User: What chemical problem does a binder face on this TNT domain-containing protein? I have a 75-residue minibinder to start from.

Target: MSDRRRLLAALSGTALAGTLLAGPAYAAPQAQGDDRERIPAAAPQTAGATKAADLRAKLCTGSLDPKNPQLGPAANTLPGPAQKPVGPLLSGYDRTGGLKPDKFLSKYWTGKPNWNYPPNDGFATRGGKLDKNKTTLKAGQKLDRFGHEGGSFLAPAGARYSQRALPPDSLQTIDDKYPCNYHVYTVAKPFTVWQGGIAAWFEQPGGGQQILLDPALVPDAPKPKLSVGWLVDKGYLKRADTLAK

Starting binder: MRSYERMKKLYDEDFVEKAYKKFLKNKDFFFKKFKDYFGFDFEEDILLYRFIRYLYNGANGKSLDEVFDVILELL

The two are predicted to dock like this:
């Protein structure tokens, strides 16, 4: 693959598919990271509703360590345990899994500008075999993602962040429309994916389920990468409205 | 541009402003390359975020101009 394709892939997600400077592990970082779901445009609202939307946009912002922004948002900006939708999902989350930040970075941040991502696209193994299966998603199923729409990974909605084995910067708010980089989708028409268990990585236990998009499994999908944004444009996924109308 | 303002706070402001100027000068090229690769149009502020994050993390002590020229050759 040309160096230009690797660069484009590196930029694709931070969620990235591709191989620029960071070989194959690059694709896995785009597991749910760096992506967004919109905050719906408000119809006329009460001042309280507008203020709630503004406060949510300040969630998961700033830096834990300004010299290492990849360590994610400032701790005092994370949503509280009851602050839906993201707060409950952070139950049990320790972004470095008990390691000191320098130790965490020395283990997982050696392939700049990307994380050292897990093998096998992050799918768990059992007895030496991948837990990775073709699955046809059905209309009405809810999926979520911590990451922008250039990524190729989703999950069944509602898993804890630690169960996804994501790096800390996947939680960073990039666009006010998607606090904590969190996106929810509903399947609008069926399509086939890879689905399976998530291996431990980034000092997180894993153990949730992930969904990997594969252009070979979806008619007329762009190659070499199938992204969430394309599925939305073609009507396979519908962005879920996370706010009352 | 909301993501641009966040990036100036996340990364070094001077670096981000210089990177933004280079992005604007090459904007049509980047949009086309990313559209061809992903099959859909990114919002500008998301594409800019990815561009700046990659440059910042890839610079590794090099000047912005050195890293940018390498990236243009790779695209």
């Amino acid at each position: 693959m040309s160096d230009r394709r690797r660069l484009l892939a590196a930029l694709s997600g931070t969620a990235l598919a591709g191989t620029l400077l960071a070989g194959p592990a690059y694709a896995a970082p785009q597991a749910q990271g760096d992506d967004r779901e919109r905050i719906p445009a408000a119809a006329p609202q009460t001042a309280g509703a507008t203020k709630a939307a503004d406060l949510r946009a300040k969630l998961c912002t700033g830096s834990l360590d300004p010299k290492n922004p990849q360590l994610g948002p400032a701790a005092n900006t994370l949503p509280g345990p009851a602050q839906k939708p993201v707060g409950p999902l952070l139950s049990g989350y320790d972004r470095t899994g008990g390691l000191k930040p320098d130790k965490f970075l020395s283990k997982y941040w050696t392939g700049k500008p990307n994380w050292n991502y897990p093998p096998n696209d992050g799918f768990a193994t059992r007895g030496g075999k991948l837990d990775k299966n073709k699955t046809t998603l059905k209309a009405g199923q809810k999926l979520d993602r911590f990451g922008h729409e250039g990524g190729s990974f989703l999950a069944p909605a509602g898993a804890r962040y630690s169960q996804r084995a994501l790096p800390p910067d996947s939680l960073q708010t990039i666009d006010d429309k998607y606090p904590c980089n969190y996106h929810v989708y509903t399947v609008a028409k069926p399509f086939t994916v890879w689905q399976g268990g998530i291996a431990a990585w980034f000092e997180q236990p894993g153990g949730g389920q992930q969904i990997l998009l594969d252009p070979a499994l979806v008619p007329d999908a762009p190659k070499p990468k199938l992204s969430v944004g394309w599925l939305v444009d073609k009507g396979y996924l519908k962005r879920a409205d996370t706010l009352a109308k | 541009m909301r993501s641009y303002e966040r990036m100036k706070k996340l990364y070094d402001e001077d670096f981000v402003e210089k990177a933004y100027k280079k992005f604007l000068k090459n904007k049509d090229f980047f949009f086309k390359k990313f559209k061809d690769y992903f099959g859909f149009d990114f919002e500008e502020d998301i594409l800019l975020y990815r561009f700046i994050r990659y440059l910042y993390n890839g610079a590794n002590g090099k000047s912005l101009d050195e890293v940018f020229d390498v990236i243009l050759e790779l695209l």

Advisor: The site mixes exposed nonpolar side chains, charged groups and glycine backbone, mostly on loops. A binder must cover the greasy patches while compensating any polar groups it takes away from water. Every structure and binding outcome here comes from computation rather than experiment.

User: Binder loop residue F40 rests against target G229. Is F40->Y something I'd regret ordering, binding-wise?

Advisor: Probably; predicted binding gets much worse than the start's. No reliable placement emerges for this design, so there are no contacts to explain the cost of the added hydroxyl.

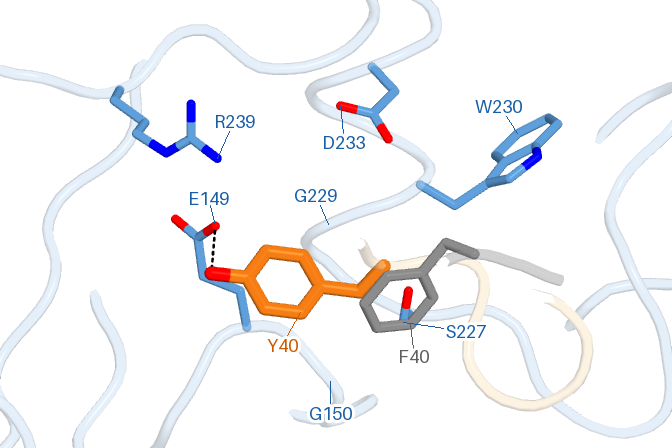
F40->Y near target G150, G229 and W230, with the old side chain gray, the new one orange and target residues blue. Dashes in these pictures mark polar contacts in a single prediction; some don't hold up in repeat predictions, and the text doesn't count them.

User: Binder L72, in helix 4, has no consistent target contact. In which direction does L72->F push binding?

Advisor: Nowhere; predicted binding stays about level. The binder shifts, but the ring finds no lasting partner either, which may explain the indifference. The start remains the running best.

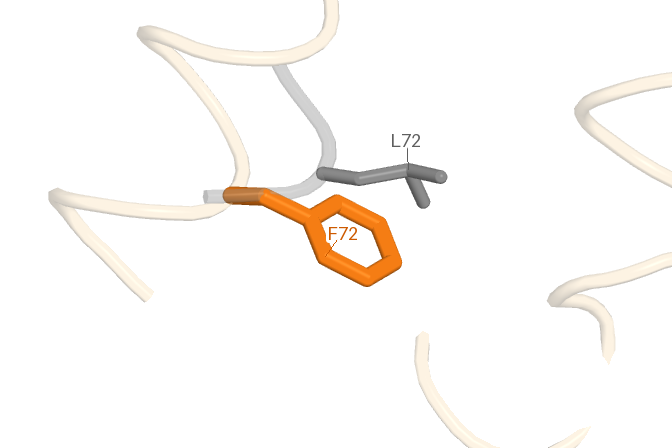
L72->F, with no target residue near enough to draw.

User: Back at binder F40, beside target G229, say whether F40->V hurts or helps binding.

Advisor: It hurts badly in the prediction, and again the binder has no dependable placement. Valine may be too small to replace the ring, though size alone cannot explain tyrosine's result. F40 stays.

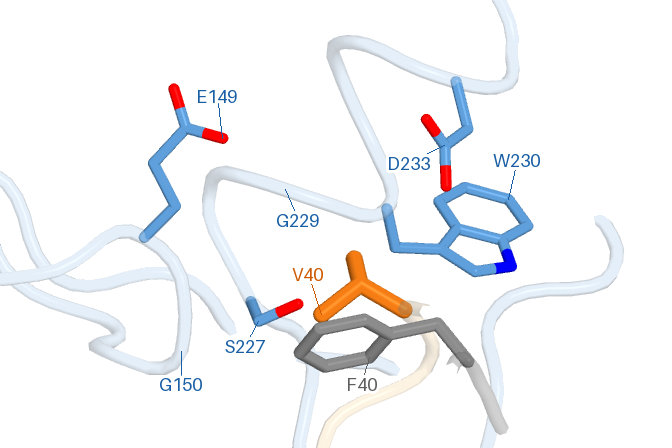
F40->V near target G150, G229 and W230.

User: Binder R50, in helix 3, hydrogen-bonds to target H148. Rate R50->F: helps, hurts, or neutral?

Advisor: Helps, with a large predicted gain. The binder adopts a different pose, with F50 against target H148 and I174. A flat, nonpolar ring probably covers this histidine and isoleucine better than a flexible, charged arginine does. This design becomes the running best.

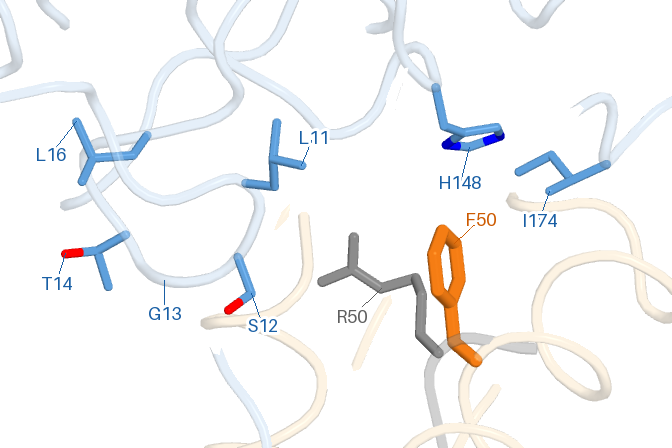
R50->F with target residues including L11, H148 and I174.

User: Binder L72 still lacks a steady partner. Is it true that L72->V would leave binding unaffected?

Advisor: No, predicted binding rises, and V72 is carried forward. Its backbone hydrogen-bonds to target K225 as the pose shifts. Binder L10, D12 and F15 pick up target G62, A42 and I39 respectively, while binder F42 leaves target G150 and binder I46 leaves target I174. Since leucine has the same backbone, the benefit probably comes indirectly, through how the binder sits.

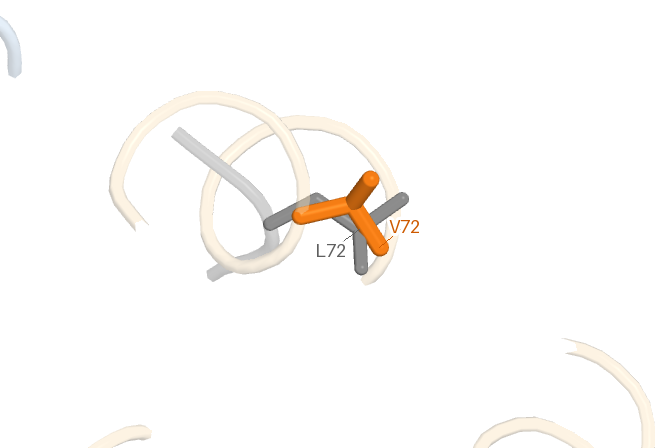
L72->V, with the old binder overlaid on the new pose and no target residue close enough to draw.

User: The binder's terminal L75 lies against target G150, and its backbone hydrogen-bonds to target R145. Does L75->N hurt binding?

Advisor: Yes, predicted binding falls sharply. In a different pose, N75 hydrogen-bonds to target H148 and, through its backbone, to target A17 and K225. These bonds apparently cannot replace leucine's nonpolar packing and the earlier arrangement. L75 stays.

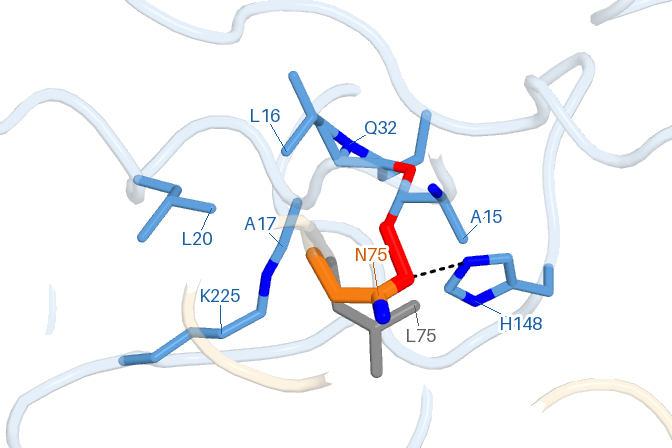
L75->N near target A17, H148 and K225, with the old binder overlaid on the new pose.

User: In the binder's loops, D12 touches target A42 and hydrogen-bonds to its backbone, while G39 grazes target P222 and W230. Would I regret ordering D12->L with G39->V?

Advisor: Probably; modelled binding is much worse, so neither is kept. V39 settles against target P222 and W230, but L12 has no stable partner. The shifted binder gains contacts at target Q172, T173 and I174 and loses others at I39 and A41. Losing aspartate's hydrogen bond or glycine's flexibility could be responsible; this pair cannot separate them.

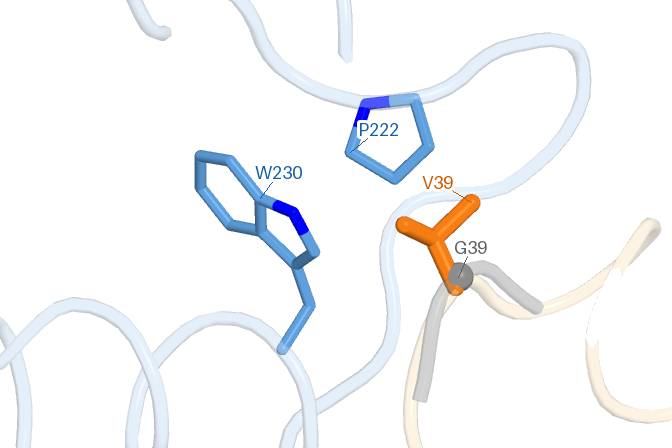
G39->V near target P222 and W230, with the old binder overlaid on the new pose.

User: Binder loop residue F42 touches target H148, and binder I46, in helix 3, touches target H148 and D175. Which way do F42->I and I46->M together push binding?

Advisor: Downward, in the prediction. Both positions keep those partners and M46 adds target I174, but the pose shifts, pulling binder L10, Y11 and D12 off target G62, P69 and A42. Those losses may outweigh the local gain, though neither substitution can be blamed alone. The running best stands.

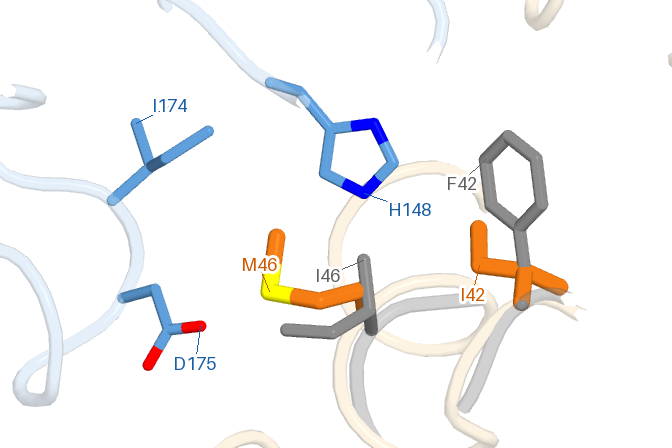
F42->I and I46->M near target H148, I174 and D175, with the old binder overlaid on the new pose.

User: Binder F42 meets target H148, while binder Y54, in helix 3, only brushes target P113. Say whether F42->I with Y54->A hurts or helps.

Advisor: It helps predicted binding, and both enter the running best. I42 keeps target H148, and A54 makes no steady contact. As the pose shifts, binder F40, E73 and L75 gain target G150, N114 and H148 respectively, although binder R6, D12 and F15 lose interactions. Removing a bulky, little-used tyrosine may let the binder settle better, but neither substitution appears alone.

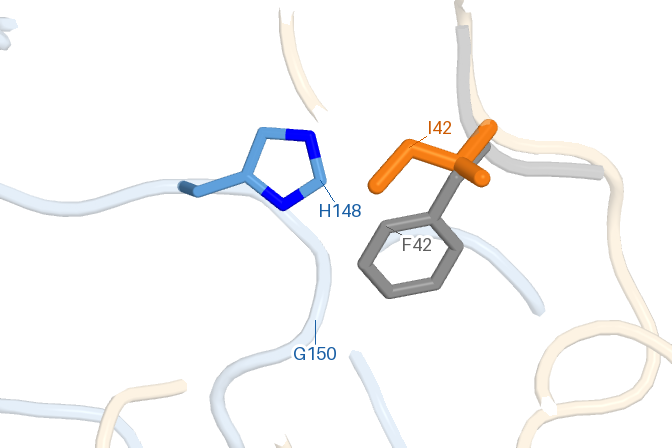
F42->I beside target H148 and G150.

User: Binder L10, in helix 1, sits against target G62. Rate L10->F: helps, hurts, or neutral?

Advisor: Neutral, as computed. F10 covers target G62 and S63, and binder R6 regains a hydrogen bond to the backbone of target I174, but binder N57 loses target W109. The changes plausibly cancel, and L10 stays.

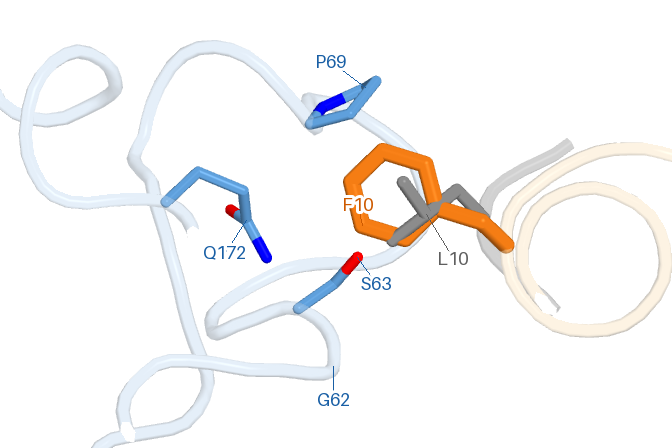
L10->F near target G62, S63, P69 and Q172.

User: Binder V72 now only skims target K225. Is it true that V72->T would leave binding unaffected?

Advisor: Yes, predicted binding is essentially unaffected. The pose shifts, with T72 lightly touching target D3 and K225. Threonine resembles valine in shape, and its hydroxyl probably matters little at the interface's edge. V72 is retained.

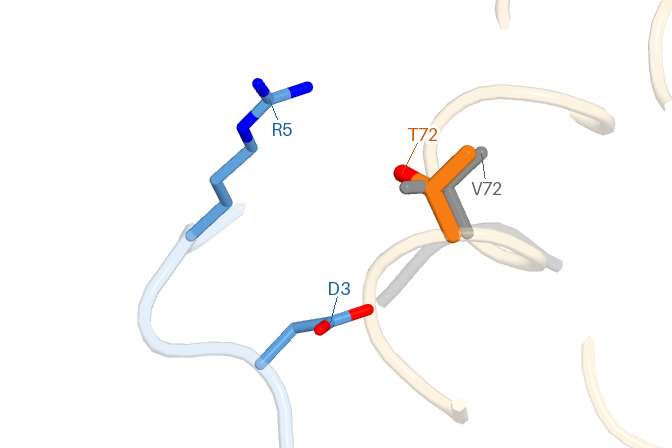
V72->T near target D3 and R5.

User: Binder F40 now lies against target G150, G229 and W230, and binder Y49, in helix 3, against target I174. Does F40->Q with Y49->M hurt binding?

Advisor: Yes, the predicted loss is large, and neither is kept. M49 still meets target I174, while Q40 hydrogen-bonds to target S227, D233 and the backbone of G229 and W230. However, the binder shifts and loses hydrogen bonds to target N114 and G151. Glutamine's bonds may merely replace those it makes with water, while sacrificing a ring's broad face. The methionine could also contribute.

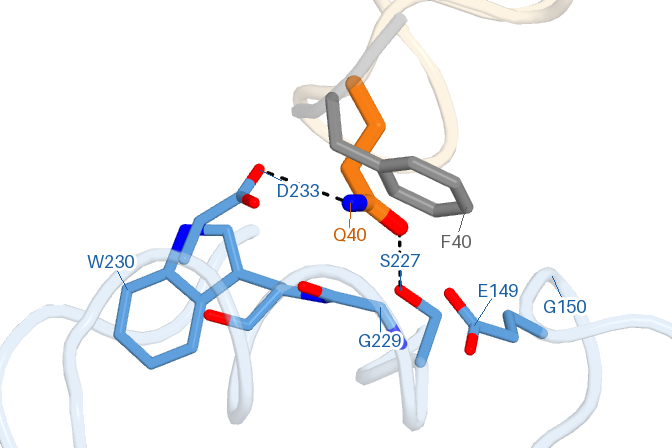
F40->Q near target S227, G229, W230 and D233.

User: With binder F40 on that same glycine and tryptophan patch, is F40->N alone something I'd regret ordering?

Advisor: Probably; predicted binding gets worse. N40 makes only glancing contact with target S227, G229, W230 and D233, and the shifted binder again loses its bonds to target N114 and G151. A short amide seems unable to fill the ring's space, so F40 stays.

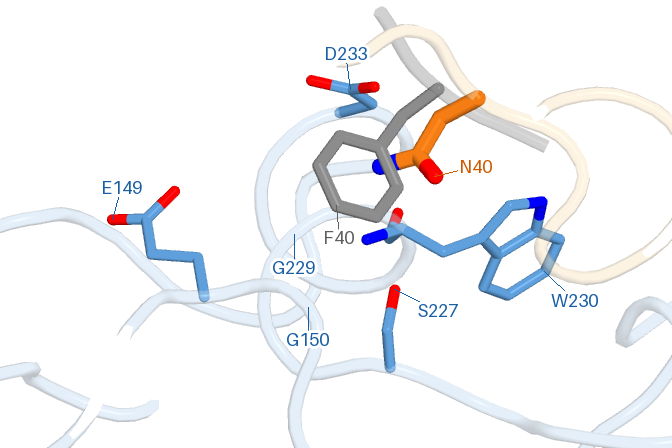
F40->N near target S227, G229, W230 and D233.

User: Binder loop residue E43 forms a salt bridge with target K177 but lies near the like-charged target D175. In which direction does E43->D push binding?

Advisor: Nowhere; modelled binding stays put. The shorter D43 has no persistent contact, so attraction and repulsion probably disappear together. The running best keeps E43.

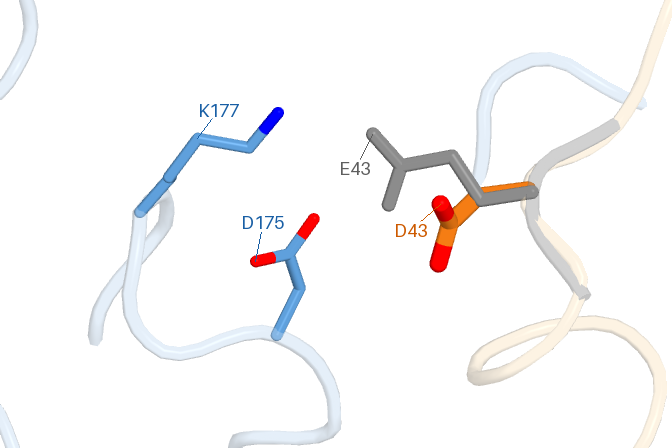
E43->D near target D175 and K177.

User: Binder R2, in helix 1, currently has no steady partner, and binder F40 covers target G150, G229 and W230. Say whether R2->K with F40->Y hurts or helps.

Advisor: Neither; predicted binding is about the same, and the pair is not carried forward. K2 forms a salt bridge with target D176. Y40 contacts target G229, W230 and D233 and hydrogen-bonds to the backbone of target E149 and G150. This pose may accommodate a hydroxyl that the starting pose cannot, or the lysine may offset a cost.

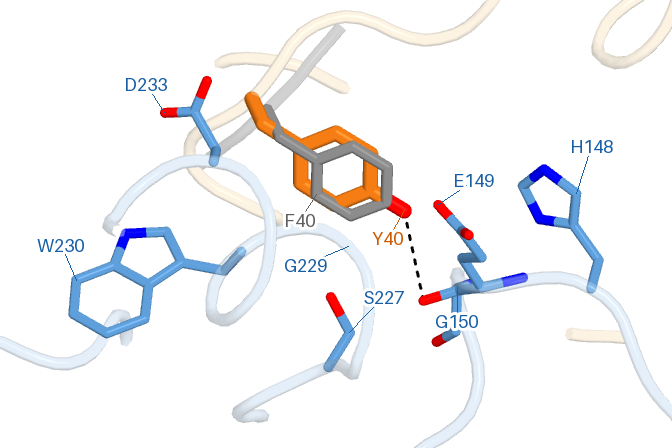
F40->Y near target E149, G150, G229, W230 and D233.

User: Which design is best overall, and what does this target want from a binder?

Advisor: The best carries R50->F, L72->V, F42->I and Y54->A. It is predicted to bind far better than the start, with a confidently modelled interface.

Final binder: MRSYERMKKLYDEDFVEKAYKKFLKNKDFFFKKFKDYFGFDIEEDILLYFFIRALYNGANGKSLDEVFDVIVELL

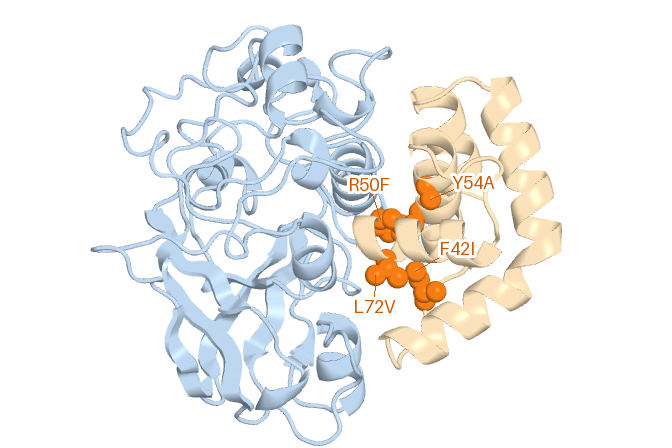
The final complex, with the target pale blue, the binder pale orange and side chains that differ from the start as orange spheres.

The predictions favor nonpolar cover over target H148 and I174, supplied by binder I42, I46, Y49 and F50, with the clearest evidence for F50. They also favor a ring at binder position 40 against target G150, G229 and W230, where phenylalanine is safer than tyrosine, and leucine at binder position 75 beside target H148 and G150.

Around this core, binder R6 and R53 pair with target D176 and D169, and binder Y11 and Y56 meet target P69, though no substitution tests these. A small branched side chain suits binder position 72, while positions 10 and 43 tolerate the replacements tried.

The predictions argue against valine or an amide at binder position 40, asparagine at 75, and the pairs D12->L with G39->V and F42->I with I46->M. They give little reason to trade nonpolar packing for extra hydrogen bonds, especially when the rest of the binder moves as a result.